Interviewer: The target is a HEPN domain-containing protein from Vibrio.

Target sequence: MQITVPMYVKGRSFIMAGGLVNAYGGDRFVYFHLLCQGIECIAKSVLLNQDYELYEPKLKDKFGHDLTKLYCEVEKTNSVFTLSKGAVLELEFLNRYYKRHMLRYGSEVDFGEDTQSLKVGQLYSEVLACLTALNELFTSNT

Starting minibinder: LQELLQKLMSGDLSDEEMNELAEEVVQELAQEFAEGADNGGAGDAMEAIAEKLFPDDEEGAEAFANFMDDMFAEFAAEERRRRRRQ

In silico complex, binder last:
């Protein structure tokens, strides 16, 4: 069974909800979590779209929640989901906490100075730009 | 919608609760914009949100607003098809 389009749509919803939380001054770790969850789903859906049989068994074991590893694989095979170096640096910083499940549990370990100055707006903006093009790929057939 | 968004913003949720509420918030917001699309007020709300997200990045703010408008237009079209079938 193909999970590609449902996973993309779920990721899109996470990106949108994260933006709303941020815009209304909500908990910024909810914003970070939803951004990371969205990117994970979108990156995985892109890989499944490229080669479902190759990537489907790898999603849990090889990539897991490692956003940097997912993006590196996407970058090799997909020209639509492409981030600038500045956005990649923001992704890598978020990934330090995301892949260790720290964002999901609301951990305050090392959330002080590092995370209080953390900006992810470039990453968010570029992910949105990619989604404009990706929507054509995933949702125009429905 | 206001209660769902407030709950999501609190951050006192498990990962699955956050993801579930996020989908519900977006679905309800898209439904509200679909119902209000004839009025034209939805675009102003999205522009205000976009400016908060990207205060120093006008291109990012515009991309956000356009994406949200496209997604809500897509949802509105699906809701109209459902209503016609009933």
């Amino acid at each position: 069974m193909q999970i590609t389009v449902p996973m993309y749509v779920k990721g899109r919803s996470f990106i949108m909800a994260g933006g709303l939380v941020n815009a209304y001054g909500g908990d910024r770790f909810v914003y970070f979590h939803l951004l990371c969850q969205g990117i994970e789903c979108i990156a995985k859906s892109v890989l499944l779209n490229q080669d479902y049989e190759l990537y489907e068994p790898k999603l849990k074991d090889k990539f897991g929640h490692d956003l940097t590893k997912l993006y590196c694989e996407v970058e090799k095979t997909n020209s639509v989901f492409t981030l600038s170096k500045g956005a990649v640096l923001e992704l890598e910083f978020l990934n330090r906490y995301y892949k260790r499940h720290m964002l999901r549990y609301g951990s305050e370990v090392d959330f002080g100075e590092d995370t209080q100055s953390l900006k992810v707006g470039q990453l968010y903006s570029e992910v949105l730009a990619c989604l404009t093009a990706l929507n054509e790929l995933f949702t125009s057939n429905t | 919608l206001q209660e769902l968004l407030q709950k999501l913003m609190s951050g006192d949720l498990s990962d699955e609760e956050m993801n579930e509420l996020a989908e519900e918030v977006v679905q309800e917001l898209a439904q509200e914009f679909a119902e209000g699309a004839d009025n034209g007020g939805a675009g102003d709300a999205m522009e205000a949100i976009a400016e908060k997200l990207f205060p120093d990045d006008e291109e990012g703010a515009e991309a956000f607003a356009n994406f949200m408008d496209d997604m809500f237009a897509e949802f509105a079209a699906e809701e109209r098809r459902r209503r016609r079938r009933q």

The structures and binding effects are all predictions and may be mistaken.

The first variant makes Leu53→Phe and Phe67→Tyr in the binder. What happens?

Designer: Leu53 touches the target's Gly19, Asn22 and Ala23, and Phe67 its Arg12, Met16, Leu128 and Leu131. The predicted effect is negative, so the starting design remains the parent, the design each new variant is built on. No reliable binding arrangement emerges, but a ring at 53 may be too bulky, and a hydroxyl at 67 costly to bury.

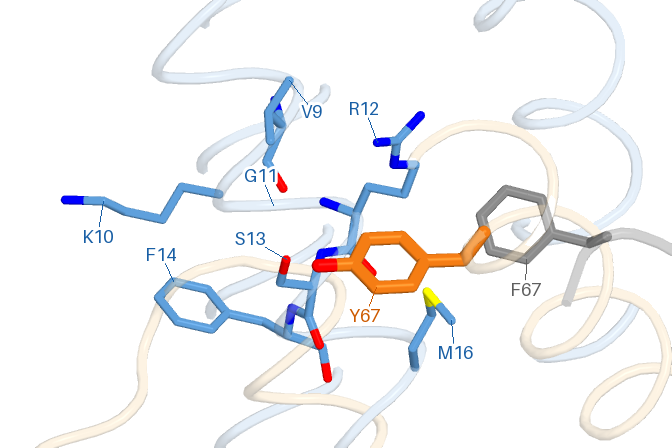
Phe67→Tyr laid onto the parent's pose, with the old side chain gray, the new one orange, and target residues including Arg12 and Met16 blue. Dashes in these pictures mark polar contacts in a single prediction; the discussion ignores those that don't recur across predictions.

Interviewer: What about Leu8→Met with Phe72→Leu?

Designer: Leu8 sits against the target's Val21, Val30 and Leu34, and Phe72 against its Met16. This variant underperforms in silico. Its placement is uncertain, so I can only suggest that flexible methionine fits that hydrophobic patch less well.

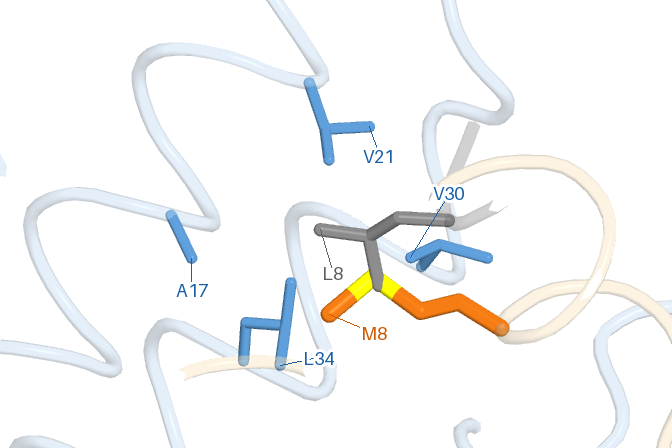
Leu8→Met beside target Val21, Val30 and Leu34.

Interviewer: And Met9→Leu with Phe67→Val?

Designer: Met9 touches target Val21, Tyr24 and Gly26, with a backbone hydrogen bond to Asp27. Phe67 spans target Arg12, Met16, Leu128 and Leu131. The pair is superior by the score and becomes the parent.

Leu9 keeps the same partners, while Val67 gives up target Leu128, which binder Ala63 now reaches. Binder Phe64 gains target Met16 as binder Met71 and Phe72 lose it, and binder Asp70 hydrogen-bonds to target Asn135. Removing the ring may let the fourth helix settle differently, though either edit could be responsible.

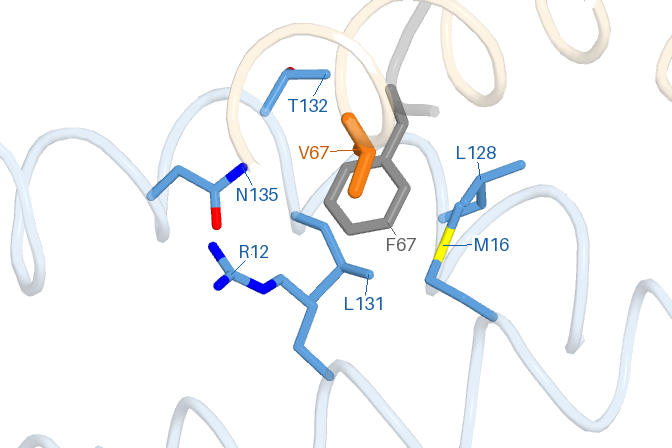
Phe67→Val among target Arg12, Met16, Leu128 and Leu131.

Interviewer: How do Leu8→Tyr and Val26→Asp fare?

Designer: Leu8 occupies the target's Val21, Val30 and Leu34 patch, and Val26 meets its Ser13, Met16 and Ala17. The predicted effect is strongly negative, with no trustworthy model of the complex. Burying a hydroxyl or a charge probably costs contact with water that these surfaces cannot repay.

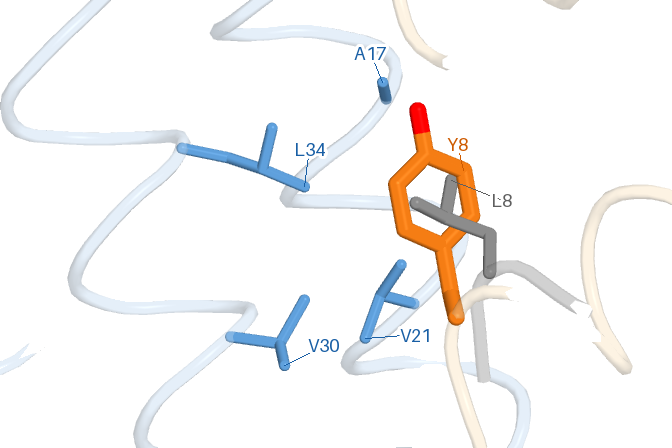
Leu8→Tyr facing target Val21, Val30 and Leu34.

Interviewer: What comes of Leu9→Thr with Ala22→Ile?

Designer: Leu9 lies against target Val21, Tyr24 and Gly26, and Ala22 against target Phe14 and Leu34. The variant is inferior by the score and cannot be placed reliably. Threonine may cover too little hydrophobic surface, or isoleucine may crowd a space suited to alanine.

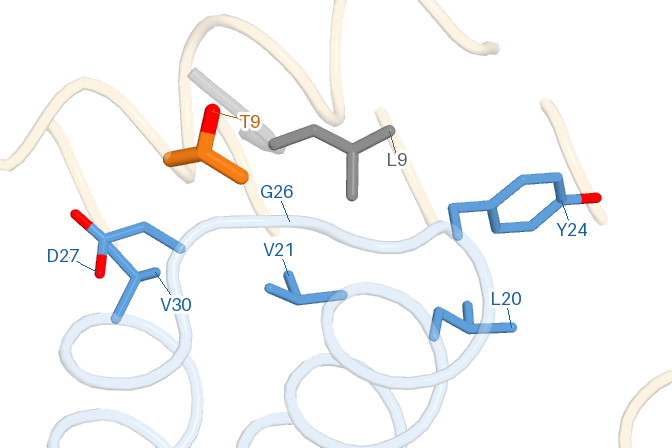
Leu9→Thr near target Val21, Tyr24, Gly26 and Asp27.

Interviewer: And Leu8→Val with Asp15→Gln?

Designer: Leu8 has its hydrophobic patch, while Asp15 touches target His33 and forms a salt bridge with target Arg104. This one underperforms badly in silico. The new contacts are unclear, but valine has less reach and glutamine lacks the bridge's charge, and either could matter.

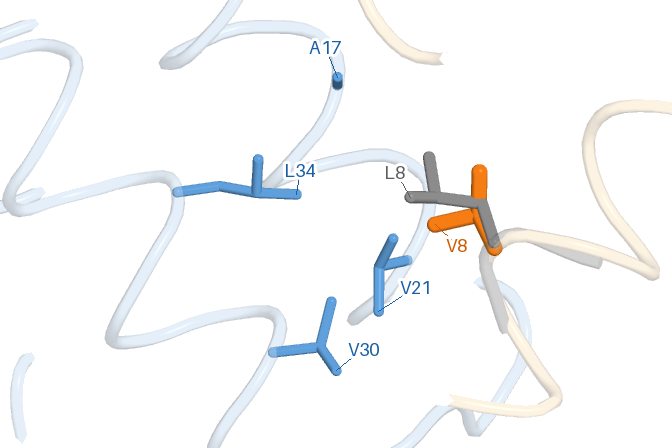
Leu8→Val alongside target Val21, Val30 and Leu34.

Interviewer: What do Val25→Lys and Met71→Gln do?

Designer: Val25 only grazes target Leu20, and Met71 rests against target Arg12. By the score, the result is far inferior, and its geometry is unresolved. Those modest contacts hardly explain so large a drop, though polar replacements might disturb the binder's own core.

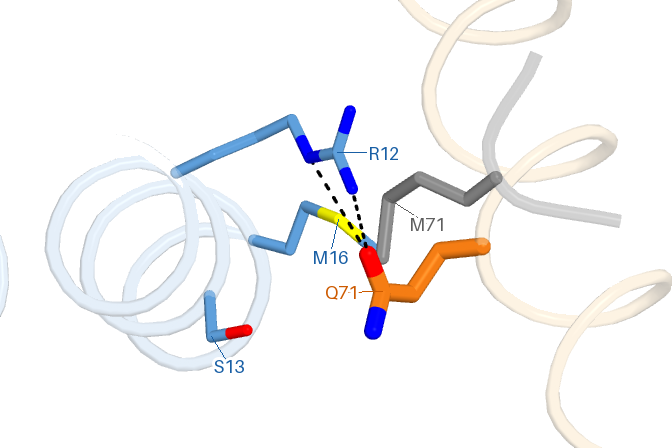
Met71→Gln near target Arg12, Ser13 and Met16.

Interviewer: How about Leu8→Phe with Glu23→Trp?

Designer: Leu8 again starts among target Val21, Val30 and Leu34, and Glu23 touches target Lys10 and Phe14. The predicted effect is sharply negative, without a dependable structure. Both rings may be too large, and tryptophan removes a negative charge near the lysine.

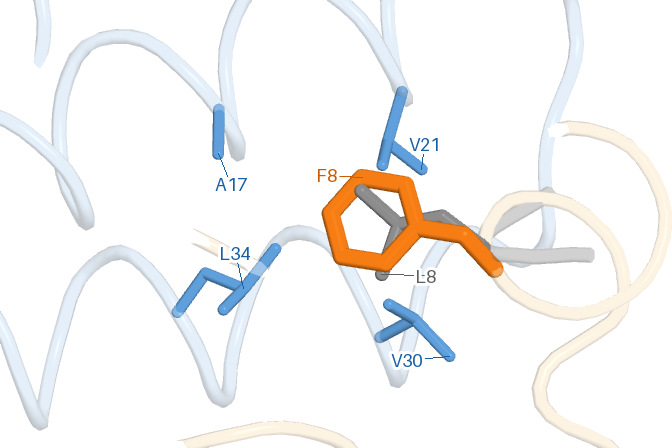
Leu8→Phe with target Val21, Val30 and Leu34.

Interviewer: And Asn19→Gln with Asp57→Leu?

Designer: Asn19 touches target Phe14 and hydrogen-bonds to target His33, while Asp57, in a loop, bonds to target Ser125. The variant underperforms by a wide margin in silico, and how it sits is uncertain. Leucine's side chain cannot make the loop's bond, and the longer glutamine may misplace its amide.

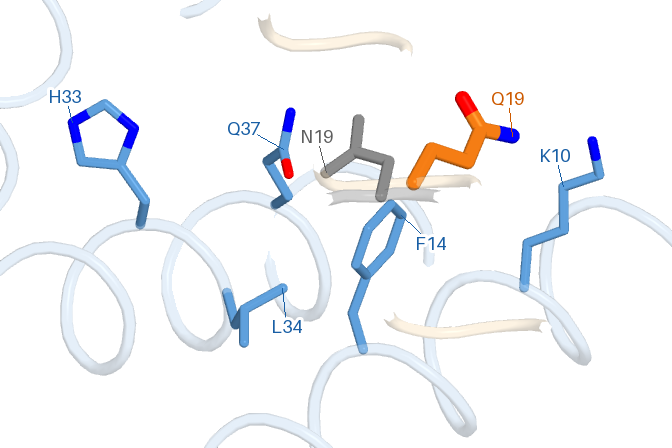
Asn19→Gln beside target Phe14, His33 and Gln37.

Interviewer: What follows from Leu29→His and Ile49→Leu?

Designer: Both original residues touch target Leu20, and Ile49 also meets target Tyr24. The pair is inferior by the score. With no firm model, I can only infer that histidine is too polar here, or that the branching at 49 matters.

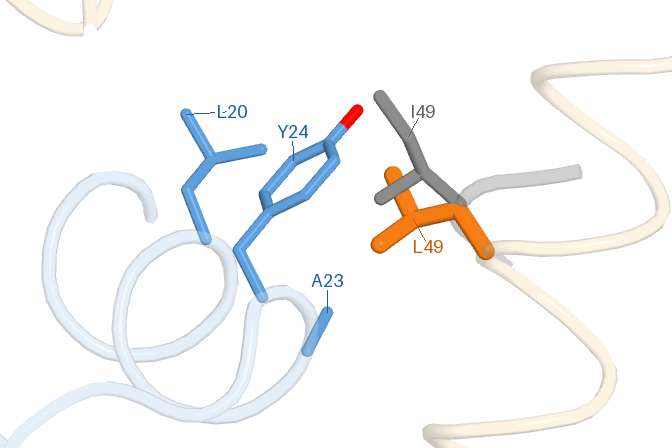
Ile49→Leu near target Leu20, Ala23 and Tyr24.

Interviewer: What about Leu5→Phe with Leu53→Val?

Designer: Leu5 touches target Tyr24, and Leu53 target Gly19 and Ala23. Here the predicted effect is positive, and both edits carry forward. Phe5 spreads across target Leu20, Val21 and Tyr24, while Val53 keeps only Ala23. Target Leu20 trades binder Ile49 for Phe64, and target Met16 trades binder Val26 for Met71. The ring plausibly covers more hydrophobic surface while valine eases a close fit, but their contributions cannot be separated.

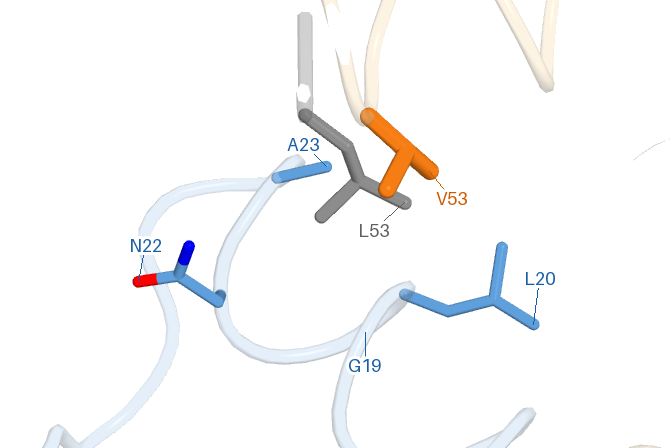
Leu53→Val beside target Gly19, Leu20, Asn22 and Ala23.

Interviewer: How do Val26→Met and Ala63→Thr compare with that parent?

Designer: Val26 now touches target Ser13 and Ala17, and Ala63 target Leu128. The variant outperforms the parent in silico and replaces it. Met26 keeps both partners and adds target Met16, while Thr63 stays on Leu128. Binder Asp70 loses its bond to target Asn135, which therefore seems dispensable. Methionine's longer nonpolar reach may be what helps.

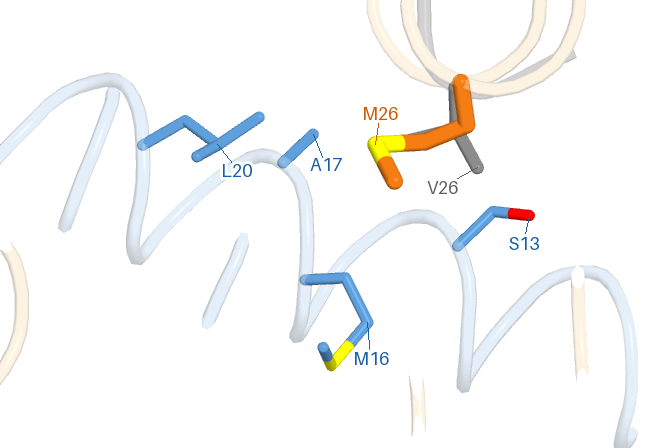
Val26→Met among target Ser13, Met16, Ala17 and Leu20.

Interviewer: And Asp38→Glu with Lys52→Arg?

Designer: Asp38 has no lasting target contact, and Lys52 lies against target Ala23 and Tyr24. The predicted effect is about neutral, so the parent stays. Arg52 keeps those contacts and hydrogen-bonds to the Ala23 backbone, and binder Val67 gains target Leu128. Perhaps the new bond merely replaces one with water.

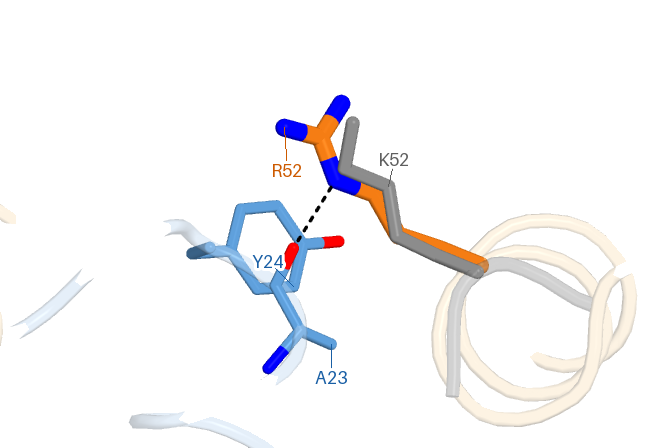
Lys52→Arg next to target Ala23 and Tyr24.

Interviewer: What happens with Asn19→Ile and Lys52→Met?

Designer: Asn19 touches the target's Phe14 and Gln37 and bonds to its His33, while Lys52 meets its Ala23 and Tyr24. The score rates this variant inferior. Both replacements keep the packing, and binder Met26 gains target Leu20, but the His33 bond disappears. That loss is a plausible cause, consistent with the earlier glutamine variant if the amide needs precise placement.

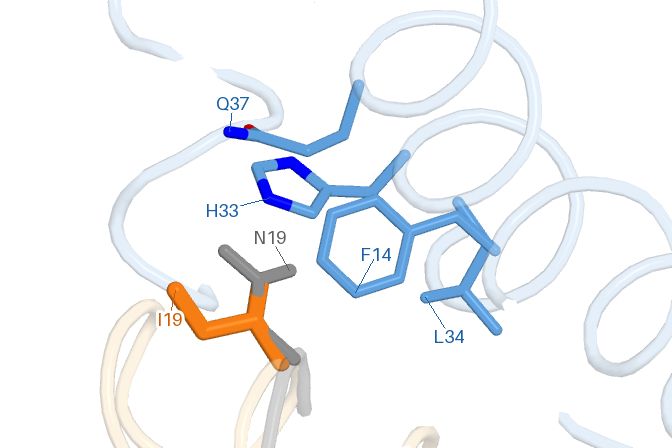
Asn19→Ile facing target Phe14, His33 and Gln37.

Interviewer: How about Leu9→Asn with Thr63→Asn?

Designer: Leu9 covers target Val21, Tyr24 and Gly26, and Thr63 touches target Leu128. In silico, the pair underperforms. Asn9 keeps Gly26 and bonds to the target's Asp27 backbone, but loses Val21 and Tyr24. Asn63 adds target Thr132, and binder Asp70 regains its bond to target Asn135. The lost hydrophobic cover probably outweighs these gains, which also fits the variant with threonine at 9.

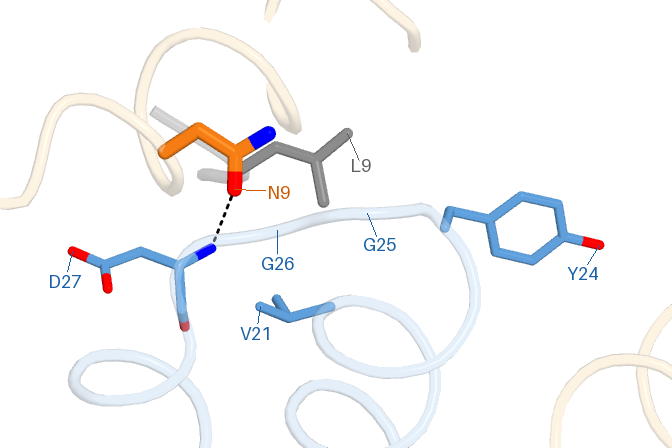
Leu9→Asn near target Val21, Tyr24, Gly26 and Asp27.

Interviewer: And Leu1→His with Ser10→Ala?

Designer: Leu1 makes no persistent contact, and Ser10 just brushes target Asp27. The predicted effect is strongly positive, making this the parent. His1 and Ala10 engage the target no more than their predecessors, so contacts don't explain the gain. Alanine might stabilize the first helix, but that is conjecture.

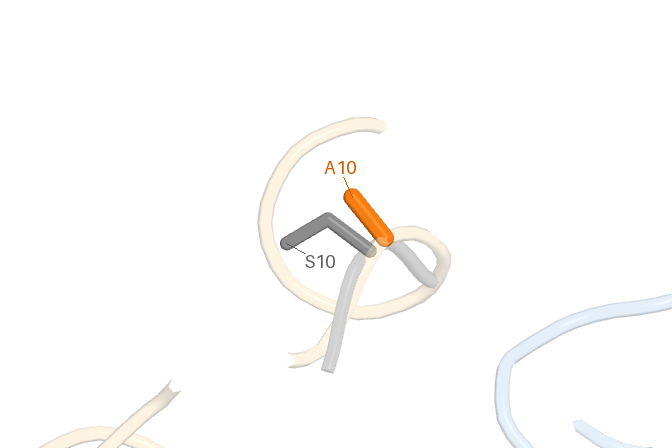
Ser10→Ala, with no target residue close enough to draw.

Interviewer: Which design comes out best overall?

Designer: That last one, which is far superior to the start by the score and has a confidently predicted interface. It carries Leu1→His, Leu5→Phe, Met9→Leu, Ser10→Ala, Val26→Met, Leu53→Val, Ala63→Thr and Phe67→Val.

Final sequence: HQELFQKLLAGDLSDEEMNELAEEVMQELAQEFAEGADNGGAGDAMEAIAEKVFPDDEEGAETFANVMDDMFAEFAAEERRRRRRQ

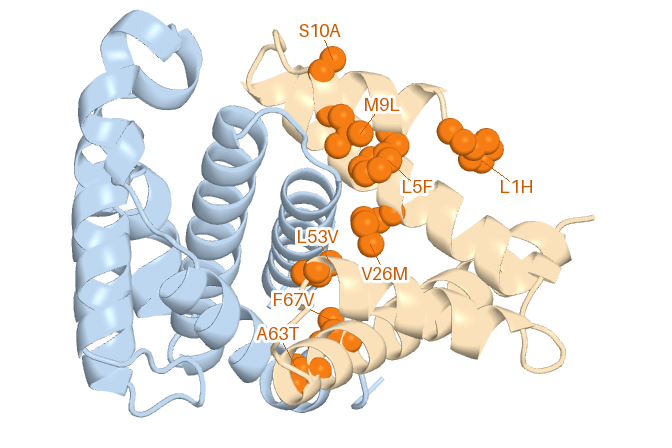
The final complex, with the target pale blue, the binder pale orange, and side chains that differ from the start as orange spheres.

Interviewer: So what does this target want from a binder?

Designer: The predictions favor hydrophobic cover cut to size, although paired edits leave each position's preference tentative. On the binder's first helix, that means an aromatic ring at 5 and leucines at 8 and 9, together covering target Leu20, Val21, Tyr24, Val30 and Leu34. On the second, they favor a small residue at 22 and a long nonpolar one at 26, reaching target Met16. Compact valines suit 53 and 67, while binder Phe54, Thr63 and Phe64 gather around target Leu128.

The favored design also keeps its polar anchors: binder Asp15 and Glu74 form salt bridges with target Arg104 and Arg12 respectively, and binder Asn19 hydrogen-bonds to target His33 and Gln37.

The predictions argue against replacing binder Leu8 or Asn19, putting polar side chains at 9, 25, 26, 29 or 71, and adding bulk at 22, 23 or 53. They favor keeping hydrophobic cover over trading it for extra hydrogen bonds.